The target is an ArpU family transcriptional regulator.

Target sequence: MVLDEIETARRAYYFLKSYKSLHTLAERKNERGAFKDKAVELVTEIEAYRDNLDEVKREIFANLFTKKPKETKKLCDLYKVLCVDKIEYRHLKTEILLDFAKSYRKGALLVYKT

Starting nanobody, numbered sequentially rather than by an antibody scheme: EVQLVESGGGVVQPGGSLRLSCAASGFTGRILIMYWYRQAAGIERELIASIYIYLPEVYVDSVKGRFTISRDNSENTMYLQMNSLRAEDTGLYYCTAIVLKRVGDYWENVEYWGQGTLVTVSS

Backbone model:
């Protein structure tokens, strides 16, 4: 079986973009039950992954998925802060997405070529 | 412009079934999360089912085992199959969608609501 890296990275990307909405639901004080519990669970898992990354990858991950909008850096500023160029950034981003998909929930986000 | 259109509501006897649909159109982003809410007269809206991109569905206890949420990615349509309906299921049913949109240089999660479809369970 051959991993479809493009679709796997895409799947991880869109799943991780849900973080902000999940975080909002997890923070609701007057919400209880299965929806909040699931949101807390998922947010905790995503944050644990982020916090285990090295500094450069952690900043890339946070800027893509977990920072509040007003804390998000434009890519040109991010490149400067991290001392990376556009090509290196793309490689790191892809590496992060594939690594997340391989480790998250025992490969639940993995896609294989048919 | 994003629009959510619910359909499939109606009048049904207790123990009956209905299938609600929520069709999303007019968007250029990706739908990350969809929800069904219901609102009975004089009561606050209640979240009853959710479907997350690539993750299992979640239900409120009162509908678990009776309702099934599903999504057809190719048609951008969400369904709520409602079985074993009871009088207390009567209400206005809304779909919502969290859509990932590009706003300037940023990607943002934008929430959209349908207008609702009425479900009446009565003898």

Nothing here rests on measurement; every structure and every effect on binding is a computed prediction.

The binder's Leu100, in CDR3, rests against target Tyr14 and Lys17. Does changing Leu100 to Val strengthen predicted binding?

Prediction: No, binding gets much weaker, and the mutant cannot be placed reliably on the target. Valine is shorter and branches nearer the backbone, so it may fall short of the surface that leucine reaches. Leu100 stays.

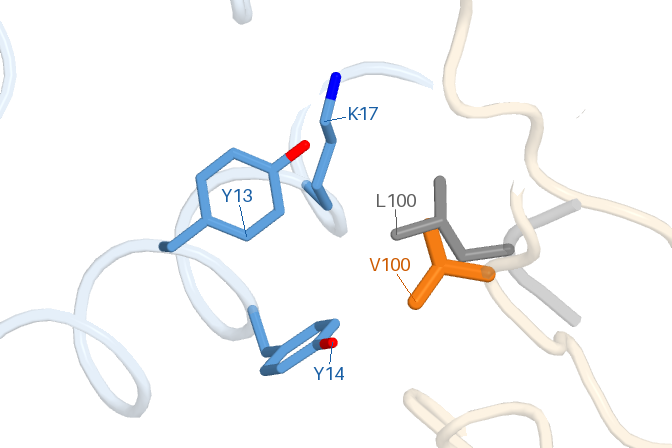
Leu100 to Val, with the old side chain in gray, the new one in orange, and target Tyr13, Tyr14 and Lys17 in blue. In every panel, a dashed line is a polar contact in that particular model; the discussion ignores those that don't recur across predictions.

The binder's Leu55, in CDR2, lies against target Phe15 and Leu42, while its Trp107, in CDR3, grazes target Tyr13, Lys17 and Lys20. What's the verdict on Leu55 to Ile with Trp107 to His?

Prediction: Favourable, as binding improves. Both new residues keep the same neighbours, and binder Ile53 gains contact with target Phe15. A snugger hydrophobic fit may contribute, though neither substitution can be credited alone. Both are carried forward.

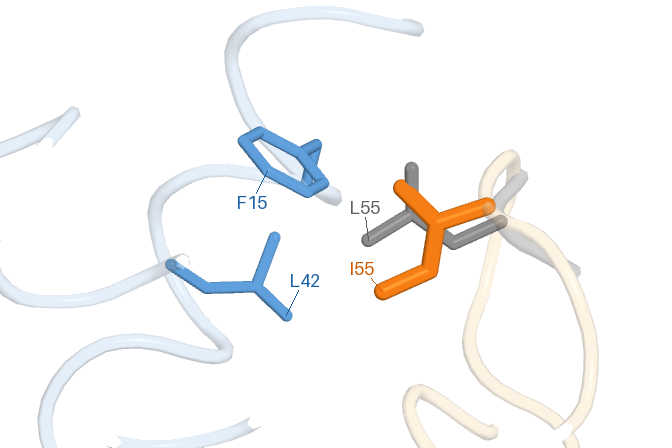
Leu55 to Ile, beside target Phe15 and Leu42.

In CDR2, Tyr54 touches target Arg11 and Leu109, and binder Val58 meets target Ala34, Phe35 and Lys38. What is the net effect when the best design so far takes Tyr54 to Phe and Val58 to Glu?

Prediction: A large net loss in binding, so neither is kept. Phe54 retains its partners, and Glu58 forms a salt bridge with target Lys38 but leaves Ala34. Binder Ile53, Val60 and Asp105 lose target Phe15, Phe35 and Lys74, respectively. The new salt bridge may not repay the cost of putting a charge on a largely hydrophobic patch.

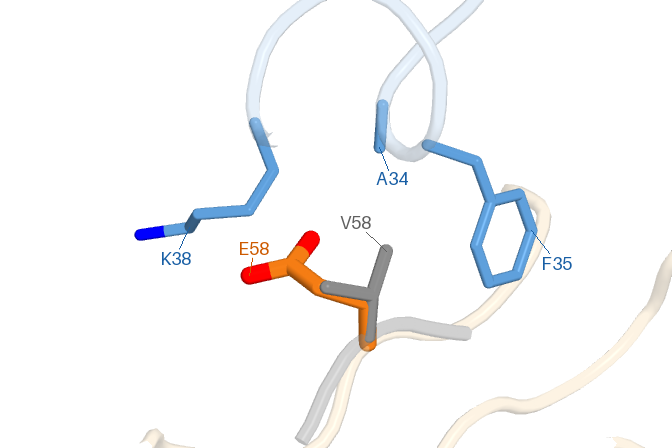
Val58 to Glu, beside target Ala34, Phe35 and Lys38.

Val99, in CDR3, makes no consistent contact with the target. Is Val99 to Ala expected to strengthen binding?

Prediction: Yes, it strengthens binding, and Ala99 is kept. It still has no regular partner, but binder Asp105 trades its salt bridge to target Lys74 for packing and a backbone hydrogen bond with Leu75. Binder Tyr106 gains a hydrogen bond to target Asn63, while binder Ile53 leaves target Phe15. The smaller side chain probably acts indirectly, letting the loop settle differently.

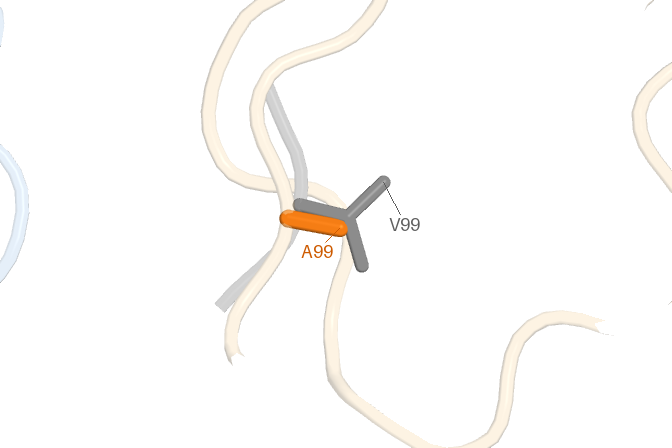
Val99 to Ala, with no target residue near enough to draw.

Ser50, in CDR2, touches target Phe35. In CDR3, Asp105 engages target Leu75, while Tyr106 lies against target Leu64, Thr72 and Leu75 and hydrogen bonds to Asn63 and the Lys73 backbone. What's the verdict on Ser50 to Phe, Asp105 to Trp and Tyr106 to Val?

Prediction: Unfavourable, with much weaker binding. Phe50 keeps target Phe35, but Trp105 meets only target Lys74, and Val106 only target Thr72. Binder His107 also loses hydrogen bonds to target Tyr13 and Lys17. The lost CDR3 interactions seem to outweigh new contacts made by binder Leu32 and Tyr52, and the mutant is dropped.

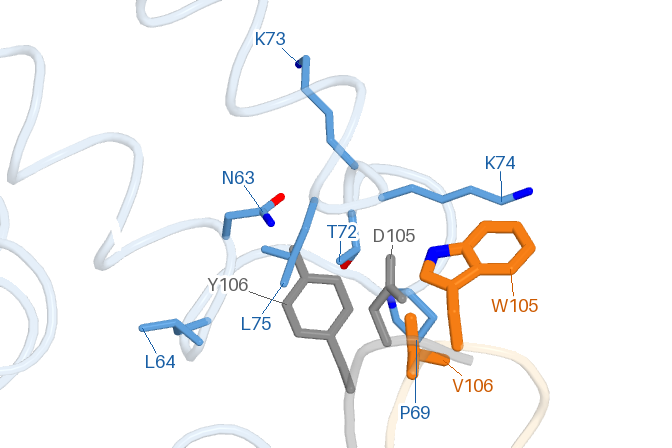
Tyr106 to Val and Asp105 to Trp, near target Asn63, Thr72, Lys74 and Leu75.

In CDR1, Arg30 leans on target Tyr14 near the similarly charged Arg10, and Leu32 touches target Tyr14 and Lys17. In CDR2, Tyr52 meets target Leu22. What is the net effect of Arg30 to Leu, Leu32 to Tyr and Tyr52 to Ser?

Prediction: A large net loss in binding, with no dependable bound arrangement. Crowding at position 32 or lost packing at 30 or 52 could be responsible. None is retained.

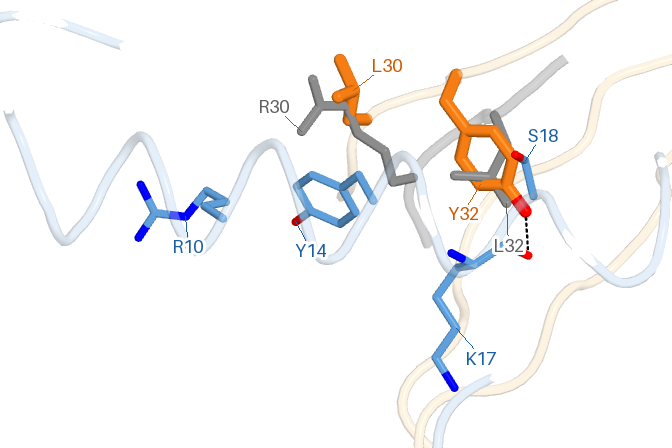
Leu32 to Tyr and Arg30 to Leu, near target Arg10, Tyr14, Lys17 and Ser18.

Binder Leu32 sits on target Tyr14 and Lys17, while binder Asp105 and Tyr106 engage the region around target Asn63 and Leu75. Do Leu32 to Asn, Asp105 to Thr and Tyr106 to Trp strengthen modelled binding?

Prediction: No, binding gets far weaker, and the binder's position becomes uncertain. Making a hydrophobic contact polar while reshaping CDR3 may disturb two areas at once. All three are discarded.

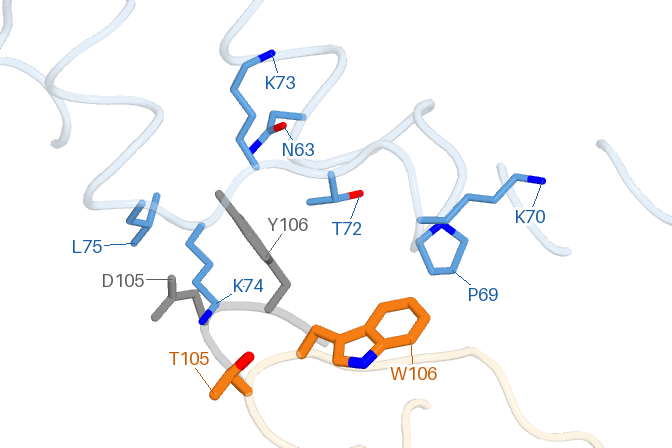
Tyr106 to Trp and Asp105 to Thr, overlaid on the earlier design's pose near target Asn63, Thr72, Lys74 and Leu75.

Along CDR2, Tyr52 touches target Leu22, Tyr54 now contacts target Arg11, Phe15 and Leu109, and Tyr59 skims target Ala34 and Phe35. What's the verdict on Tyr52 to Leu, Tyr54 to Gln and Tyr59 to Val?

Prediction: Unfavourable, with far weaker binding and no convincing complex. Removing three aromatic rings may strip away too much packing, though their shares cannot be separated. The tyrosines stay.

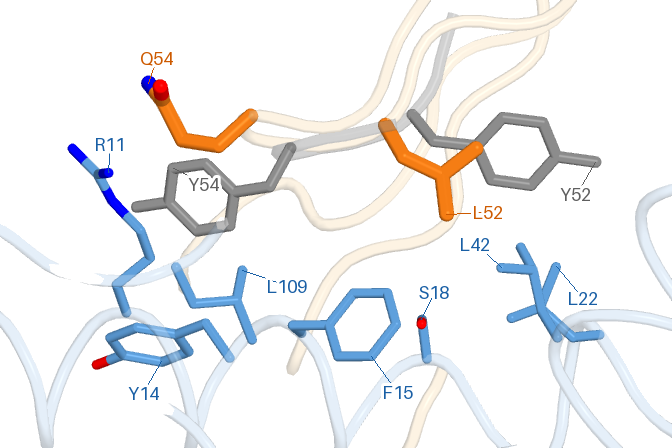
Tyr54 to Gln and Tyr52 to Leu, near target Arg11, Phe15, Leu22 and Leu109.

Binder Arg30 rests on target Tyr14, with its positive charge close to target Arg10. What is the net effect of Arg30 to Val alone?

Prediction: A large net loss in binding, so Arg30 stays. Val30 still touches target Tyr14, but binder Asp105 loses target Leu75, and binder Tyr106 its hydrogen bond to target Asn63. A long side chain may matter more here than relief from charge repulsion, although the local contacts do not explain so large a drop.

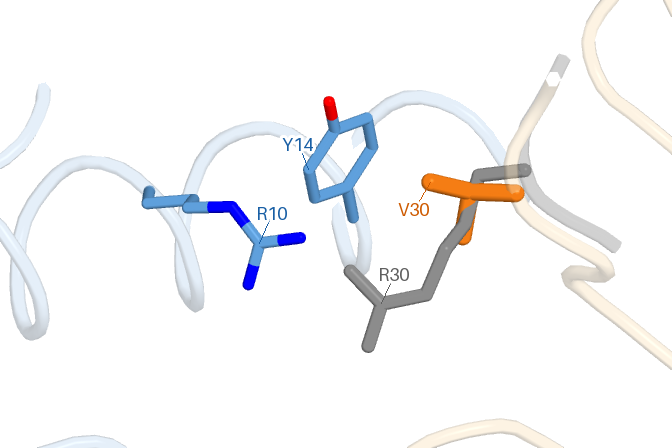
Arg30 to Val, beside target Arg10 and Tyr14.

The binder's Tyr52 lies against target Leu22. Does Tyr52 to Leu, on its own, strengthen predicted binding?

Prediction: No, binding gets weaker, and the mutant is set aside. Leu52 still reaches target Leu22, while the same CDR3 links to target Leu75 and Asn63 disappear. In these surroundings, leucine may fill the space less well than tyrosine.

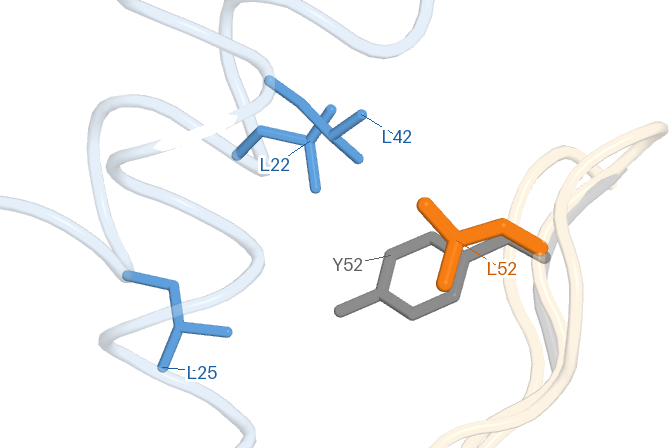
Tyr52 to Leu, beside target Leu22, Leu25 and Leu42.

Binder Tyr54 contacts target Arg11, Phe15 and Leu109, and binder Val58 contacts target Ala34, Phe35 and Lys38. What's the verdict on Tyr54 to Arg with Val58 to Ile?

Prediction: Unfavourable, with much weaker binding and no trustworthy placement. Arg54 would bring a positive charge beside target Arg11, a plausible penalty, but the bulkier Ile58 could also contribute. Neither is kept.

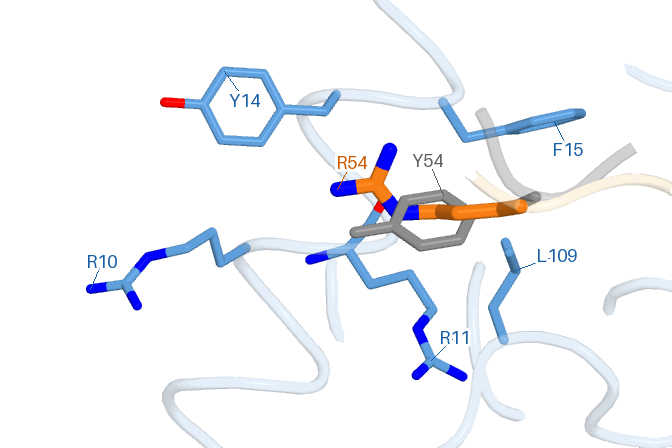
Tyr54 to Arg, near target Arg10, Arg11, Phe15 and Leu109.

Glu108, in CDR3, only brushes target Pro69. What is the net effect of changing Glu108 to Phe in the best design so far?

Prediction: A large net loss in binding, so Glu108 remains. Phe108 does settle against target Pro69, but binder Asp105 and Tyr106 lose their respective hydrogen bonds to target Leu75 and Asn63. The ring may gain its contact at the expense of the loop's overall fit.

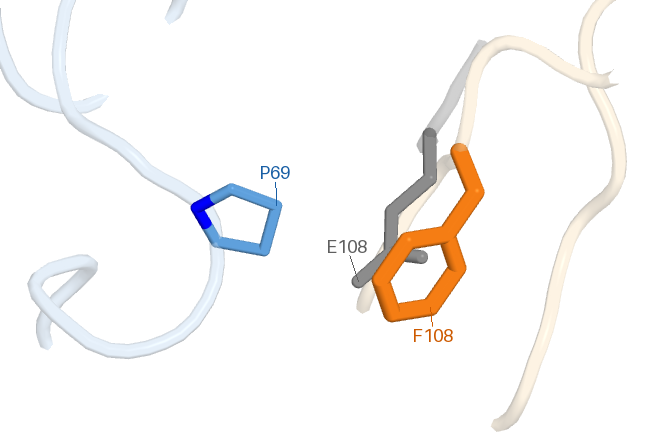
Glu108 to Phe, beside target Pro69.

The ring of binder Tyr54 spans target Arg11, Phe15 and Leu109. Is Tyr54 to Leu expected to strengthen binding?

Prediction: No, binding gets weaker. Leu54 keeps target Arg11 and Leu109 but loses Phe15. Binder Ile53 picks up that residue and binder Ile55 reaches target Lys38, apparently without compensating. A broad ring probably covers this surface better, and Tyr54 stays.

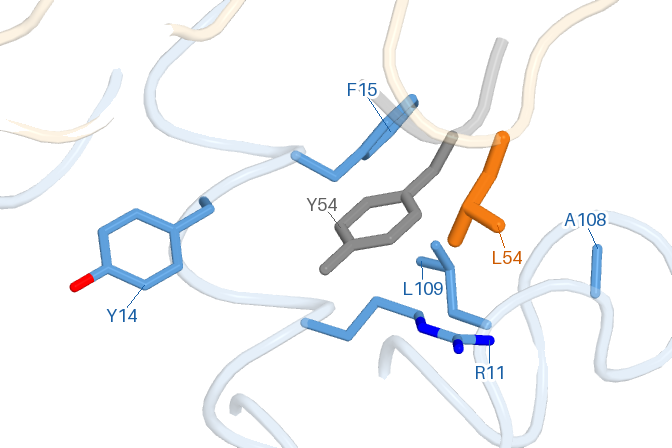
Tyr54 to Leu, near target Arg11, Phe15 and Leu109.

Binder Leu32 touches target Tyr14 and Lys17, on the helix where binder Tyr54 meets target Arg11 and Phe15. What's the verdict on Leu32 to Phe with Tyr54 to Asn?

Prediction: Unfavourable, with far weaker binding and no well-defined complex. Phenylalanine may be too bulky for its site, or asparagine too small and polar to replace a ring. Both are dropped.

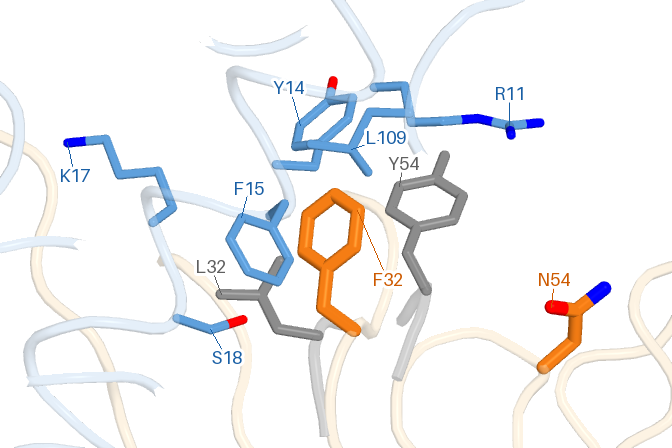
Leu32 to Phe and Tyr54 to Asn, overlaid on the earlier design's pose near target Arg11, Tyr14, Phe15 and Lys17.

Binder Arg30 touches target Tyr14, binder Ile55 meets target Phe15 and Leu42, and binder Glu108 grazes target Pro69. What is the net effect of Arg30 to Pro, Ile55 to Met and Glu108 to Arg?

Prediction: A large net loss in binding, and the mutant is discarded. Pro30 and Met55 keep the same packing partners, Arg108 has no lasting contact, and the CDR3 hydrogen bonds to target Leu75 and Asn63 vanish. Proline's rigid backbone or the charge reversal at 108 might unsettle the loops.

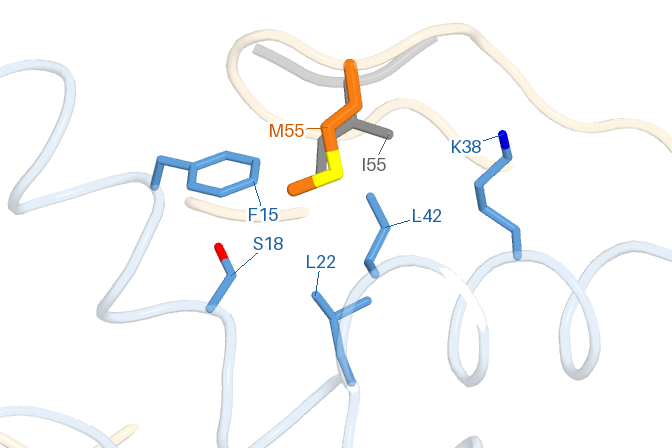
Ile55 to Met, near target Phe15, Leu22 and Leu42.

Binder Arg30 lies on target Tyr14, binder Tyr52 on target Leu22, and binder Ile55 on target Phe15 and Leu42. Do Arg30 to Lys, Tyr52 to Leu and Ile55 to Met strengthen modelled binding?

Prediction: Yes, binding strengthens, and all three are carried forward. Lys30 preserves arginine's charge and contacts. Leu52 touches target Phe15 as well as Leu22, and Met55 keeps target Phe15 while exchanging Leu42 for Tyr104 and Leu109. Since Leu52 alone fares worse, the substitutions probably cooperate around target Phe15. The CDR3 hydrogen bonds to target Leu75 and Asn63 vanish here too, so their loss cannot by itself explain the earlier setbacks.

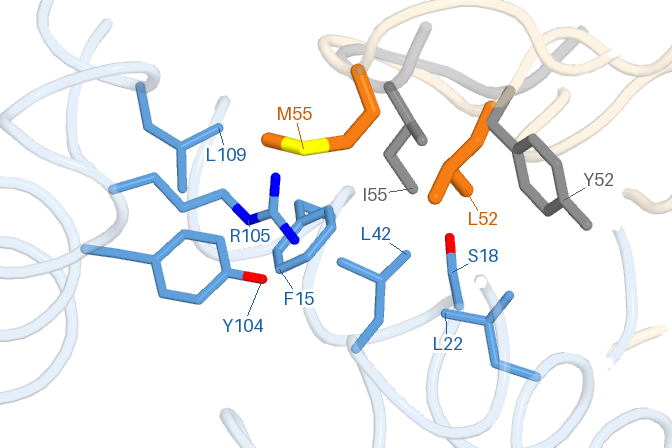
Ile55 to Met and Tyr52 to Leu, near target Phe15, Leu22, Tyr104 and Leu109.

In the best design so far, Leu100 still rests on target Tyr14 and Lys17. What's the verdict on Leu100 to Thr?

Prediction: Unfavourable, with weaker binding. Thr100 keeps target Tyr14 but no longer reaches Lys17. Like valine, threonine is short and branches early, which suggests that leucine's reach matters. Leu100 is retained.

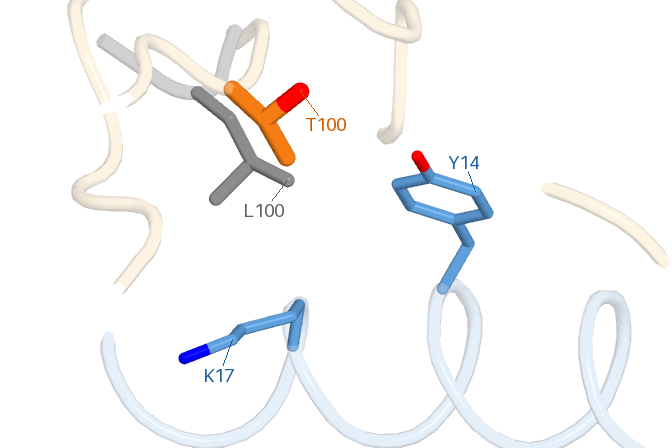
Leu100 to Thr, beside target Tyr14 and Lys17.

Binder Leu52 contacts target Phe15 and Leu22. In CDR3, Ile98 sits against target Ser21, and His107 skims target Tyr13. What is the net effect of Leu52 to Tyr, Ile98 to Thr and His107 to Trp?

Prediction: A large net loss in binding, so none is adopted. Tyr52 holds target Leu22 without Phe15, Thr98 scarcely reaches target Ser21, and Trp107 makes only glancing contacts. Thinner packing at 52 and 98 is a plausible cause.

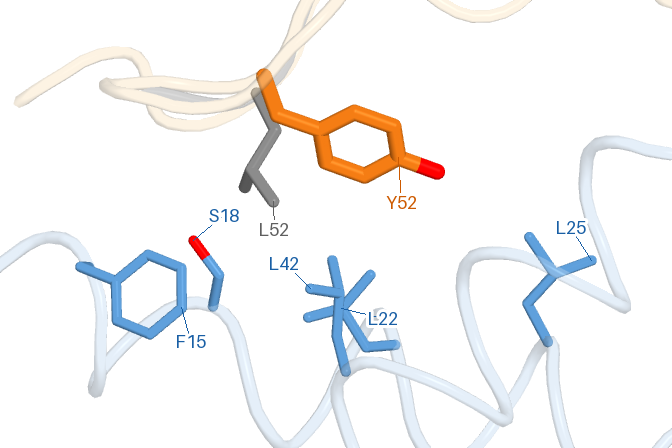
Leu52 to Tyr, near target Phe15, Leu22 and Leu42.

The best design overall combines Arg30 to Lys, Tyr52 to Leu, Leu55 to Met, Val99 to Ala and Trp107 to His. It is predicted to bind far better than the starting nanobody, with a confidently modelled interface.

Final sequence: EVQLVESGGGVVQPGGSLRLSCAASGFTGKILIMYWYRQAAGIERELIASILIYMPEVYVDSVKGRFTISRDNSENTMYLQMNSLRAEDTGLYYCTAIALKRVGDYHENVEYWGQGTLVTVSS

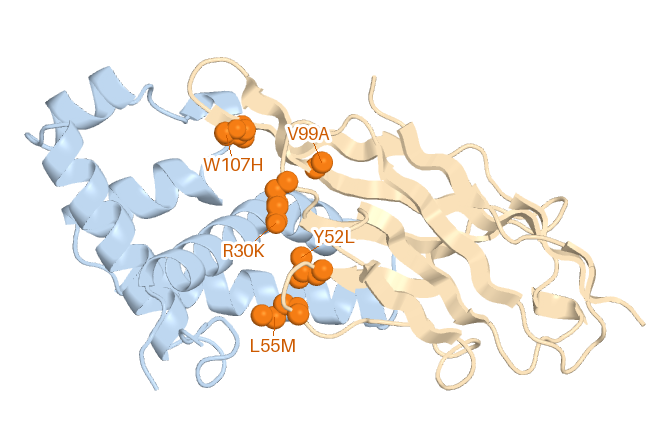
The final complex, with the target in pale blue, the binder in pale orange and side chains that differ from the start as orange spheres.

The predictions favour a binder that covers this target's helices with closely fitted, mostly hydrophobic side chains. Around target Tyr14 and Lys17, that means leucines at binder positions 32 and 100, Ile53, and a long, positively charged residue at 30. Around target Phe15, they favour tyrosine at 54 and the pairing of Leu52 with flexible Met55, which improves the design in company with Lys30. Binder Leu47, Ser50, Val58 and Val60 cover target Phe35. In CDR3, Ile98 meets target Ser21, Asn109 hydrogen bonds to target Ser21 and the Lys17 backbone, and a small alanine is preferred at 99.

The predictions argue against short, branched residues at binder positions 30 and 100, giving up the ring at 54, and phenylalanine at 108. Less certainly, because these appear only in combinations, they also disfavour aromatic or polar residues at 32 and a charge at 54 or 58.